Target, HTH (helix-turn-helix) domain protein: MGSPGRKPTVADEDILAVFRQASDPVLTTQEVSNELEIGHRGTFDRLKKLVEMDDLSMKKVGDTGAVWWYPAALRNKYQS
Starting binder, a nanobody numbered sequentially along its chain: EVQLVESGGGLVQAGGSLRLSCVASGITLDLDPMAWYRQPPGNERDWVATIIDDEPFIADSVKGRFTVSRDNAKNTLYLQMNSLEPEDTATYYCWDYAGEIWGQGTLVTVSS

Here is the predicted structure of the unmutated complex.
């Protein structure tokens, strides 16, 4: 590693809050990563776990990309 | 070699209507998340509407005036804009979330 450093533990609720606060319903991995100060690969792994837990939904983009959205937050915001 | 091509922009008087089209080539838009964004002159890009599967989501600022739809047989996304106001003046962009592809944009100018 070229530079020392540690990142604080980012909770699942911190990640979900990114989606609740976003104006756009659908985010790329990079957009989420930018808000959390987690690297792109780490963000992807965390988001994928949230999809496995049925909190988020995703669609794969090519070989290495994905887009993500939070259905419960969208329904709360736009259906009530 | 994926391309999105918007059309339907132009100059319209306040209260008027326009329908924007976004034709995709090189991909099939079947159920992919798609969006319309707009960039007013001198301002940042704003989200306008998104369609996920067959469920639309519309920004509050245009709810009741704009609708989003698509015709998968024609590989085309639409934005119907009614009751246009000068504040709707912007370049409107089609966005394919899955392809991370913008169209070239189509300018809508609403005069008072």
């Amino acid at each position: 590693m070229g530079s020392p450093g540690r990142k604080p533990t980012v909770a699942d609720e911190d990640i979900l809050a990114v989606f609740r606060q976003a104006s756009d319903p659908v985010l790329t991995t990079q957009e989420v990563s930018n808000e959390l100060e987690i690297g792109h690969r780490g963000t992807f792994d965390r988001l994928k776990k949230l999809v496995e837990m049925d909190d988020l939904s995703m669609k794969k983009v090519g070989d290495t990309g994905a887009v993500w959205w939070y259905p419960a937050a969208l329904r709360n915001k736009y259906q009530s | 070699e994926v391309q999105l091509v918007e059309s339907g922009g132009g100059l319209v008087q306040a209260g008027g209507s326009l329908r924007l089209s976004c034709v995709a080539s090189g991909i099939t838009l079947d159920l992919d998340p798609m969006a319309w964004y707009r960039q007013p002159p001198g301002n940042e890009r704003d989200w306008v509407a998104t369609i996920i599967d067959d469920e639309p989501f519309i920004a509050d600022s245009v709810k009741g005036r704009f609708t989003v739809s698509r015709d998968n047989a024609k590989n085309t996304l639409y934005l119907q804009m009614n009751s246009l106001e000068p504040e709707d003046t912007a370049t409107y962009y089609c966005w394919d979330y899955a392809g991370e592809i913008w169209g070239q944009g189509t300018l809508v100018t609403v005069s008072s």
The structures and the effects on binding described here were all computed, not measured, and any of them could be wrong.

Note: p.Asp32Trp + p.Ile52Met + p.Tyr97Val was expected to weaken the complex with the target relative to the best design so far, here the starting one. In that design, Asp32 in CDR1 formed a salt bridge with target Lys59, Ile52 in CDR2 packed on target Val26 and Trp69, and Tyr97 in CDR3 hydrogen-bonded to target Asp24 while packing on Asp24, Val26 and Val67. The mutant's modelled pose was too uncertain to give new contacts. One plausible cost is that uncharged tryptophan could not keep the salt bridge. None of the three substitutions was carried forward.

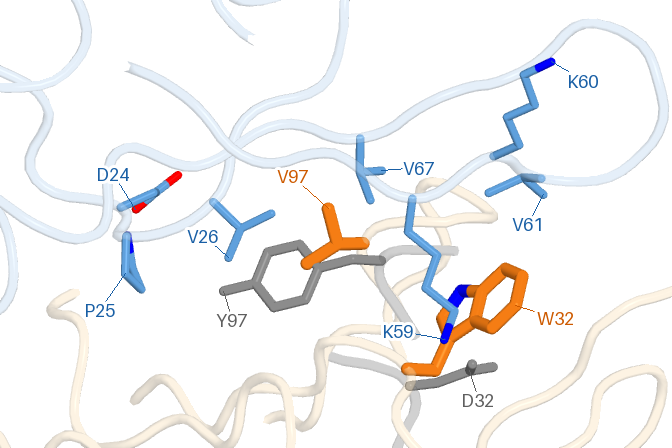
Close-up of p.Tyr97Val and p.Asp32Trp near target residues Asp24, Val26, Lys59 and Val67, with the old side chains gray, the new ones orange and the target's residues blue. Only one of the repeated predictions is pictured each time, with dashes for its possible hydrogen bonds; the discussion ignores those that don't recur across predictions.

Effect on predicted affinity, p.Ile52Lys + p.Ala98Tyr: strongly detrimental against the best design so far, which stayed as it was. Ile52 had packed on target Val26 and Trp69, while Ala98 in CDR3 only grazed target Val61. No reliable pose came out for the mutant, so its contacts are unknown. Lysine probably suited position 52 poorly, since it put a charge where a nonpolar side chain had sat against Val26. Whether the much bulkier Tyr98 added to the harm cannot be separated.

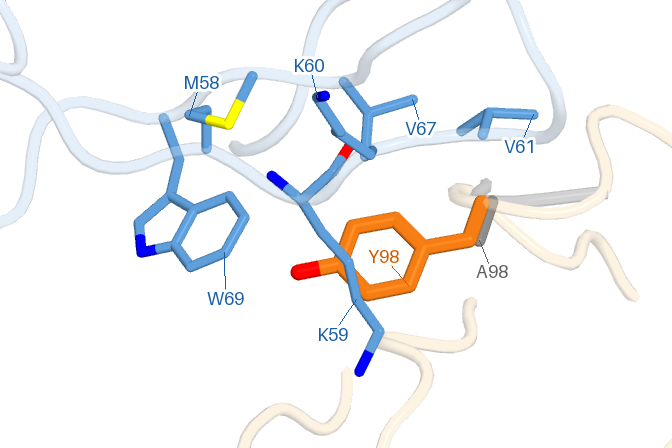
Close-up of p.Ala98Tyr, laid onto the earlier design's pose, near target residues Lys59, Val61, Val67 and Trp69.

The p.Asp32Asn + p.Tyr97Trp variant's affinity for the target was predicted to be maintained, at about the level of the best design so far. Asn32 swapped the salt bridge with target Lys59 for a hydrogen bond to the same residue. Trp97 kept the packing on target Val26 and Val67 but lost both contacts with Asp24. The retained polar contact and aromatic packing may have made up for what was lost. The mutant brought no gain, so neither substitution was kept.

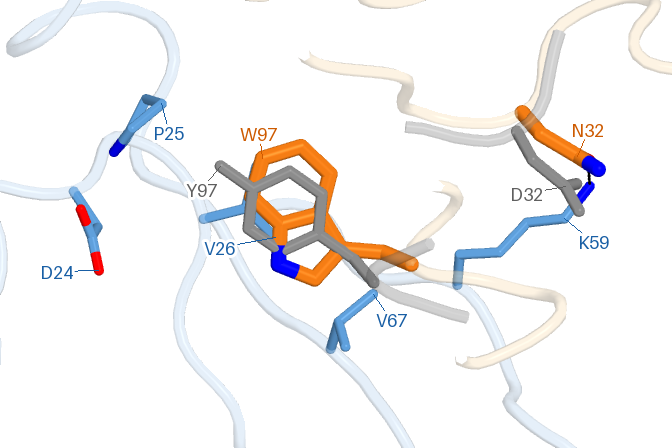
Close-up of p.Tyr97Trp and p.Asp32Asn near target residues Asp24, Val26, Lys59 and Val67.

The p.Pro33Glu + p.Ile52Val variant's predicted affinity probably sank below that of the best design so far. Pro33, in CDR1, had packed on target Trp69, which Ile52 also touched along with Val26. The model did not settle on a trustworthy pose for the mutant. A charged glutamate is likely a poorer partner than proline for the broad nonpolar face of Trp69, though the shortened side chain at 52 may have contributed. Both substitutions were dropped.

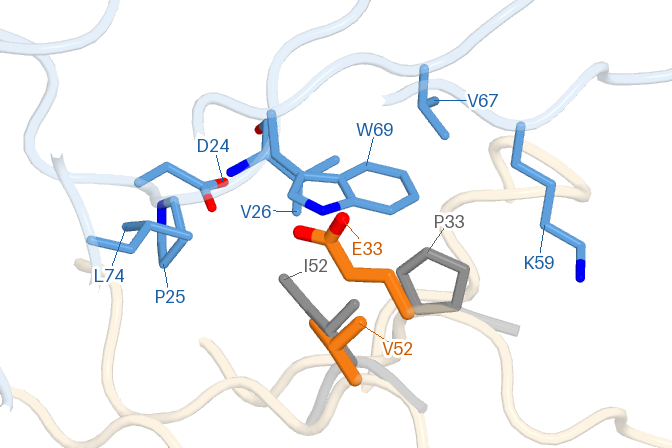
Close-up of p.Pro33Glu and p.Ile52Val, laid onto the earlier design's pose, near target residues Val26, Lys59 and Trp69.

Entry — p.Tyr97Asn + p.Ala98Leu, binder against the target: no predicted change of note from the best design so far. Asn97 gave up Tyr97's contacts with target Asp24, Val26 and Val67 and packed on Lys59 instead. Leu98 packed on target Val61, where alanine had only grazed it. Elsewhere, binder Tyr37 gained packing on Asp24, but Asp32 lost its salt bridge with Lys59. The new nonpolar contact at Val61 may have offset some of these losses. Neither substitution was carried forward.

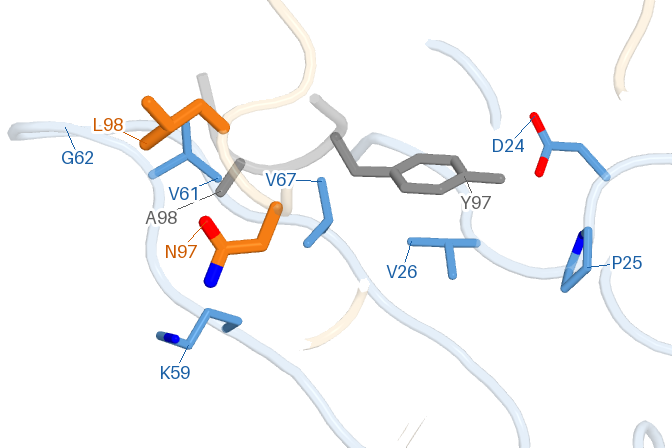
Close-up of p.Tyr97Asn and p.Ala98Leu near target residues Asp24, Val26, Lys59, Val61 and Val67.

With p.Glu55Met + p.Glu100Gln in place, the target was predicted to be engaged better than by the best design so far. The contacts do not explain why. Position 55, in CDR2, had no lasting contact with the target before or after, and position 100, in CDR3, merely brushed target Thr28 in both designs. The pair removed two negative charges from the binder, but the model does not show how that would help. Both substitutions were carried forward, making this mutant the best design so far.

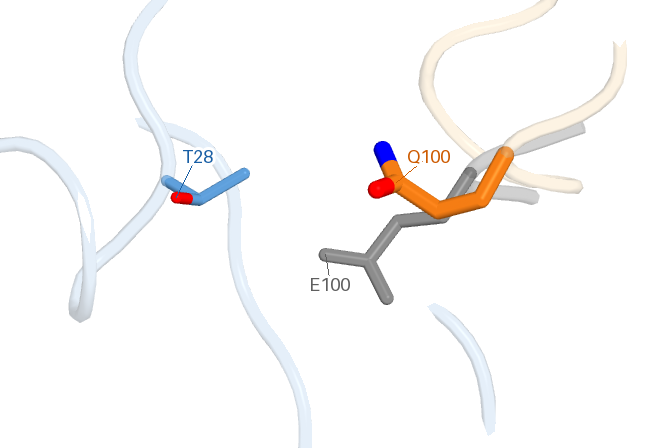
Close-up of p.Glu100Gln near target residue Thr28.

Note: p.Ile52His + p.Phe57Met was expected to weaken the complex with the target severely relative to the best design so far. Ile52 had packed on target Val26 and Trp69, and Phe57, also in CDR2, on Pro25, Leu74 and Tyr78. The mutant's pose was unreliable, so nothing can be said about replacement contacts. Histidine is more polar than isoleucine and probably fitted less well beside Val26, but the share owed to Met57 is unknown. Neither change was kept.

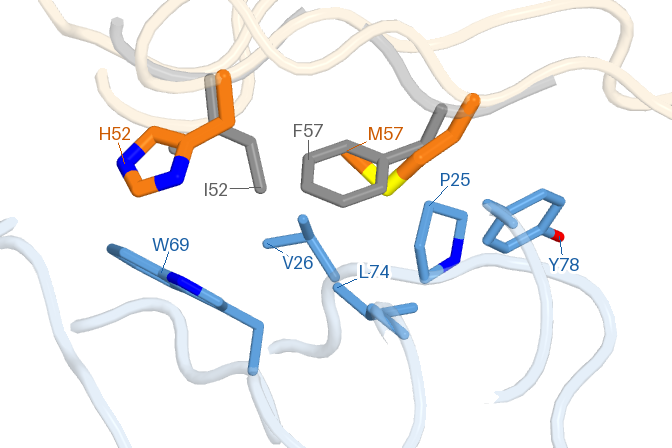
Close-up of p.Phe57Met and p.Ile52His near target residues Pro25, Val26, Trp69, Leu74 and Tyr78.

Effect on predicted affinity, p.Asp32Ala + p.Ile52Ala: detrimental against the best design so far, which stood unchanged. Ala32 could only brush target Lys59, with no charge to pair with it, and Ala52 still packed on Trp69 but lost Val26. The binder shifted: Pro33 now packed on Val26, and Asp53 packed on and hydrogen-bonded to Trp69, while Phe57 let go of Leu74. These new contacts apparently did not repay the loss of a charge and a larger nonpolar side chain.

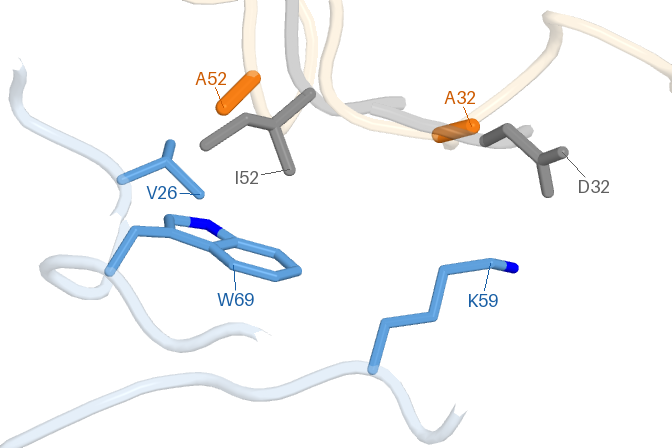
Close-up of p.Ile52Ala and p.Asp32Ala near target residues Val26, Lys59 and Trp69.

The p.Leu31Glu + p.Thr50Leu + p.Tyr97Ser variant's affinity for the target was predicted to decrease relative to the best design so far. Position 31, in CDR1, made no steady contact either way. In CDR2, Leu50 kept Thr50's packing on target Pro25 and added Val26. Ser97, however, lost the contacts with Asp24 and Val26 and only skimmed Lys59, Val61 and Val67. Tyr37 also lost its hydrogen bond to Asp24, and binder Asp46 came close to that like-charged residue. Serine was probably too small to replace tyrosine's packing. All three substitutions were discarded.

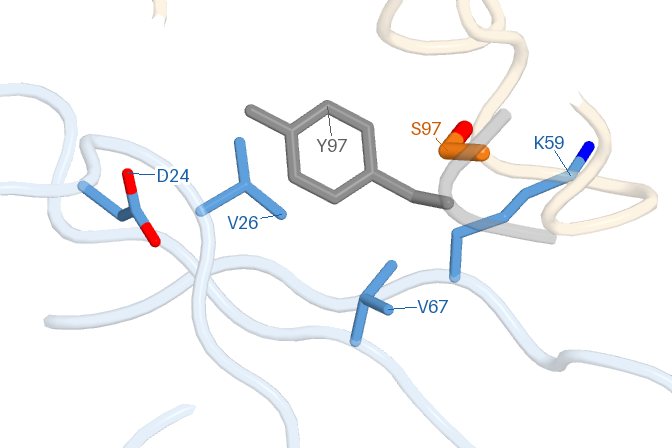
Close-up of p.Tyr97Ser near target residues Asp24, Val26, Lys59 and Val67.

The p.Phe57Tyr + p.Tyr97Leu variant's predicted affinity probably sank far below that of the best design so far. Phe57 had packed on target Pro25, Leu74 and Tyr78, and Tyr97 had packed on Asp24 and Val26 while hydrogen-bonding to Asp24. No dependable pose was available for the mutant. Leucine cannot make that hydrogen bond, but Trp97 had done without it at no predicted cost, so this alone is unlikely to explain so large a drop. Neither substitution survived.

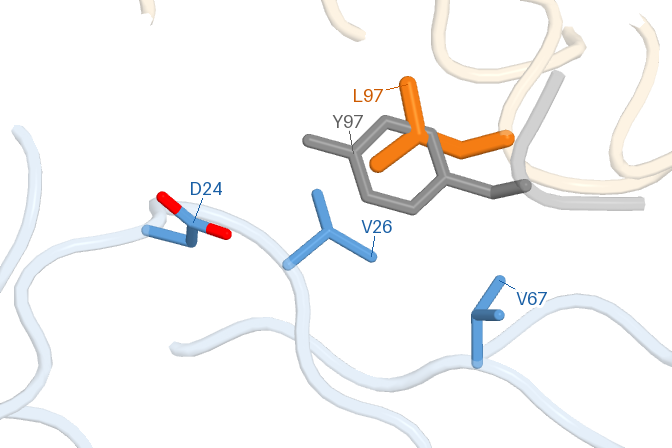
Close-up of p.Tyr97Leu near target residues Asp24, Val26 and Val67.

Entry — p.Pro33Val + p.Phe57Leu, binder against the target: a predicted improvement on the best design so far. Val33 packed on target Lys59 and Val61, where Pro33 had only grazed Lys59 and Val67. Leu57 kept all of Phe57's packing on Pro25, Leu74 and Tyr78. As the pose shifted, Asp30 gained a hydrogen bond to the backbone of target Gly62 and Asp53 a salt bridge with Lys59, at the expense of some packing by Trp47, Thr50 and Tyr97. The added charge pairing probably helped. Both substitutions were carried forward.

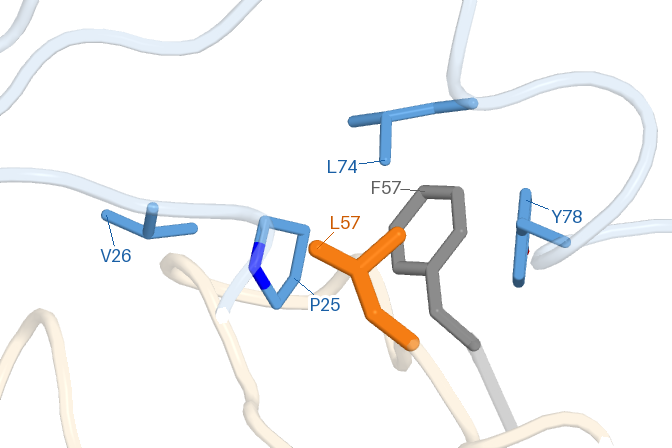
Close-up of p.Phe57Leu near target residues Pro25, Val26, Leu74 and Tyr78.

With p.Val33Pro + p.Thr50Lys + p.Pro56Asp in place, the target was predicted to be engaged about as well as by the best design so far. Lys50 formed a salt bridge with target Asp24 and packed on Pro25. Pro33 moved to Val26 and Trp69, giving up Lys59 and Val61, while Asp56 lost even the faint touch on Tyr78 that Pro56 had. Asp30 lost its hydrogen bond to Gly62, and Trp47 its packing on Asp24 and Pro25. The new salt bridge may have balanced those losses. None of the three was kept.

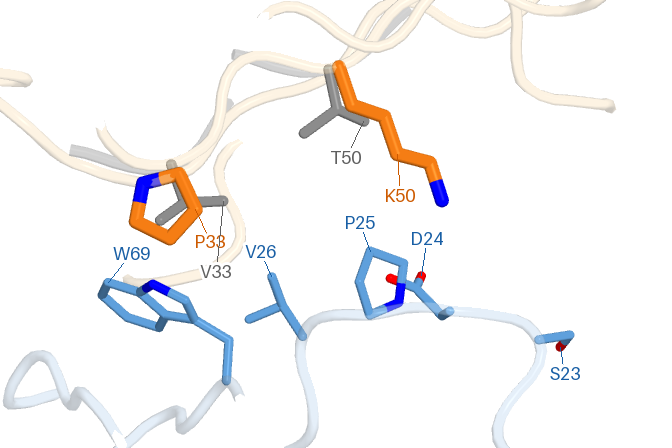
Close-up of p.Val33Pro and p.Thr50Lys, with the old binder laid onto the new pose, near target residues Asp24, Pro25, Val26 and Trp69.

Note: p.Val33Leu + p.Ile52Val + p.Ala98Gly was expected to weaken the complex with the target relative to the best design so far. Leu33 kept target Lys59 but exchanged Val61 for Trp69. Val52 kept Trp69 and lost Val26, and Gly98 only grazed Val61, on which Ala98 had packed. The salt bridge with Lys59 passed from Asp32 to Asp30, which lost its hydrogen bond to Gly62. Smaller side chains at 52 and 98 probably left less nonpolar contact. The best design so far was unchanged.

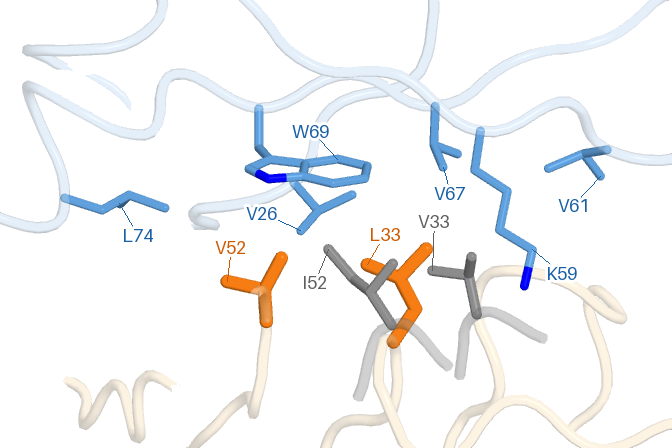
Close-up of p.Val33Leu and p.Ile52Val near target residues Val26, Lys59, Val61 and Trp69.

Effect on predicted affinity, p.Asp32Glu + p.Met55Val: strongly detrimental against the best design so far. Glu32 kept both the salt bridge and the packing on target Lys59, so lost charge pairing there cannot be the reason. Met55 had by now come to pack on target Trp69 and Tyr78, whereas Val55 only skimmed Tyr78. Asp53 also lost its packing on Lys59. The shorter valine probably offered too little nonpolar surface, though the contacts hardly account for the size of the drop. Both substitutions were abandoned.

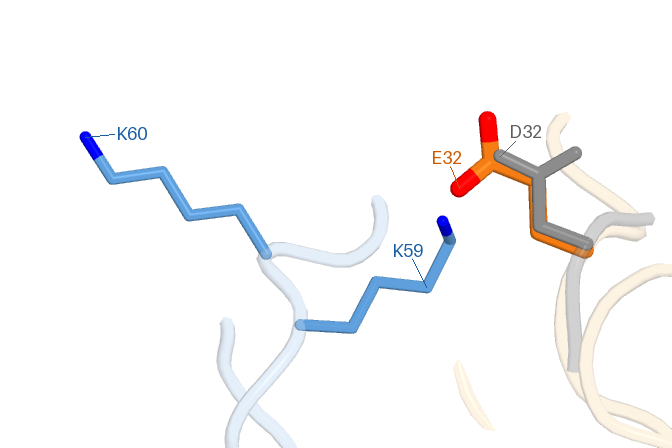
Close-up of p.Asp32Glu near target residues Lys59 and Lys60.

The p.Pro56Thr + p.Tyr97Phe + p.Gln100Thr variant's affinity for the target was predicted to increase over that of the best design so far. Thr56 packed on target Gln79 and hydrogen-bonded to it, including a backbone-to-backbone bond, where Pro56 had barely met Tyr78. Phe97 kept Tyr97's packing on Val26 and Val67, and Thr100 had no steady contact. Asp60 gained a salt bridge with target Lys77. Polar threonine probably suited polar Gln79, but the gain belongs to the trio. All three substitutions were carried forward.

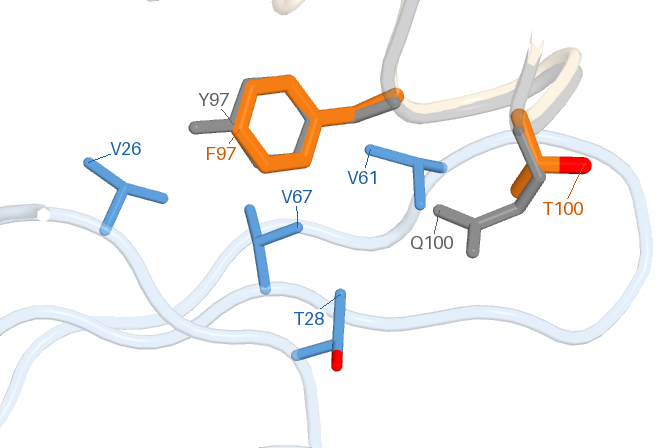
Close-up of p.Tyr97Phe and p.Gln100Thr near target residues Val26, Thr28, Val61 and Val67.

The p.Asp30Lys + p.Met55Gln + p.Leu57Phe variant's predicted affinity probably sank below that of the best design so far. Lys30 lost Asp30's hydrogen bond to the backbone of target Gly62. Gln55 only brushed Trp69 and Tyr78, on which Met55 had packed, and Phe57 kept Leu74 and Tyr78 but not Pro25. Polar glutamine was probably a weaker match than methionine for those two aromatic residues. None of the three was kept.

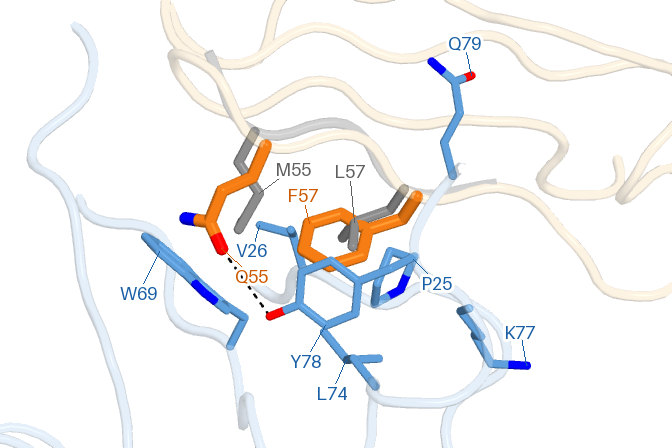
Close-up of p.Leu57Phe and p.Met55Gln near target residues Pro25, Trp69, Leu74 and Tyr78.

The overall best was therefore the p.Pro56Thr + p.Tyr97Phe + p.Gln100Thr mutant, which also carried Val33, Met55 and Leu57 from earlier rounds and was predicted to bind far better than the starting design: EVQLVESGGGLVQAGGSLRLSCVASGITLDLDVMAWYRQPPGNERDWVATIIDDMTLIADSVKGRFTVSRDNAKNTLYLQMNSLEPEDTATYYCWDFAGTIWGQGTLVTVSS

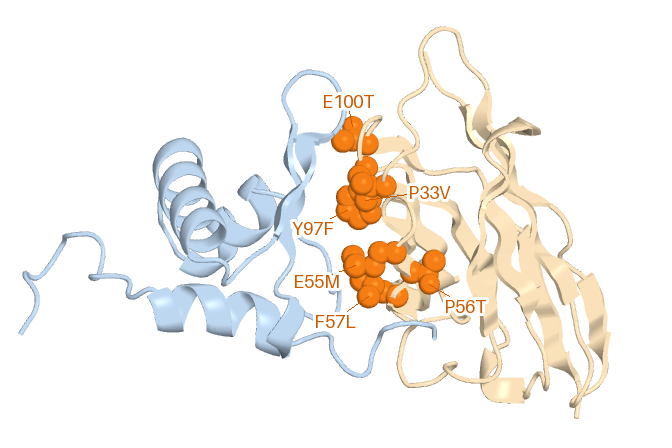
The whole final complex, with the target pale blue, the binder pale orange and the side chains that differ from the start shown as orange spheres.

For this target, the predictions favor a nonpolar core ringed by charged and polar contacts. At the core, position 52 wants isoleucine against target Val26 and Trp69: every replacement tried there fell, though always alongside other changes. Position 57 favors leucine on Pro25, Leu74 and Tyr78, and position 55 favors methionine on Trp69 and Tyr78, where valine and glutamine both appeared in weaker mutants. Position 33 favors valine; glutamate and leucine featured in losses, while proline held level in company.

Position 97 favors an aromatic side chain on Val26 and Val67. Phenylalanine and tryptophan did well or held level, whereas valine, serine and leucine came with losses; asparagine, level beside Leu98, is the exception. Position 98 favors a modest nonpolar side chain near Val61, with glycine and tyrosine both found in weaker mutants.

Around this core, acidic side chains at 32 and 53 suit Lys59, and Asp60 suits Lys77. Keeping the charge is not sufficient, as the Glu32 mutant showed. Asp30 serves the backbone of Gly62, Tyr37 hydrogen-bonds to Asp24, and Thr56 suits Gln79. What to avoid, on these predictions, is charge or extra polarity at 52, trimming at 52 or 55, and small side chains at 97. Because substitutions were always made together, each of these preferences remains tentative until tested alone.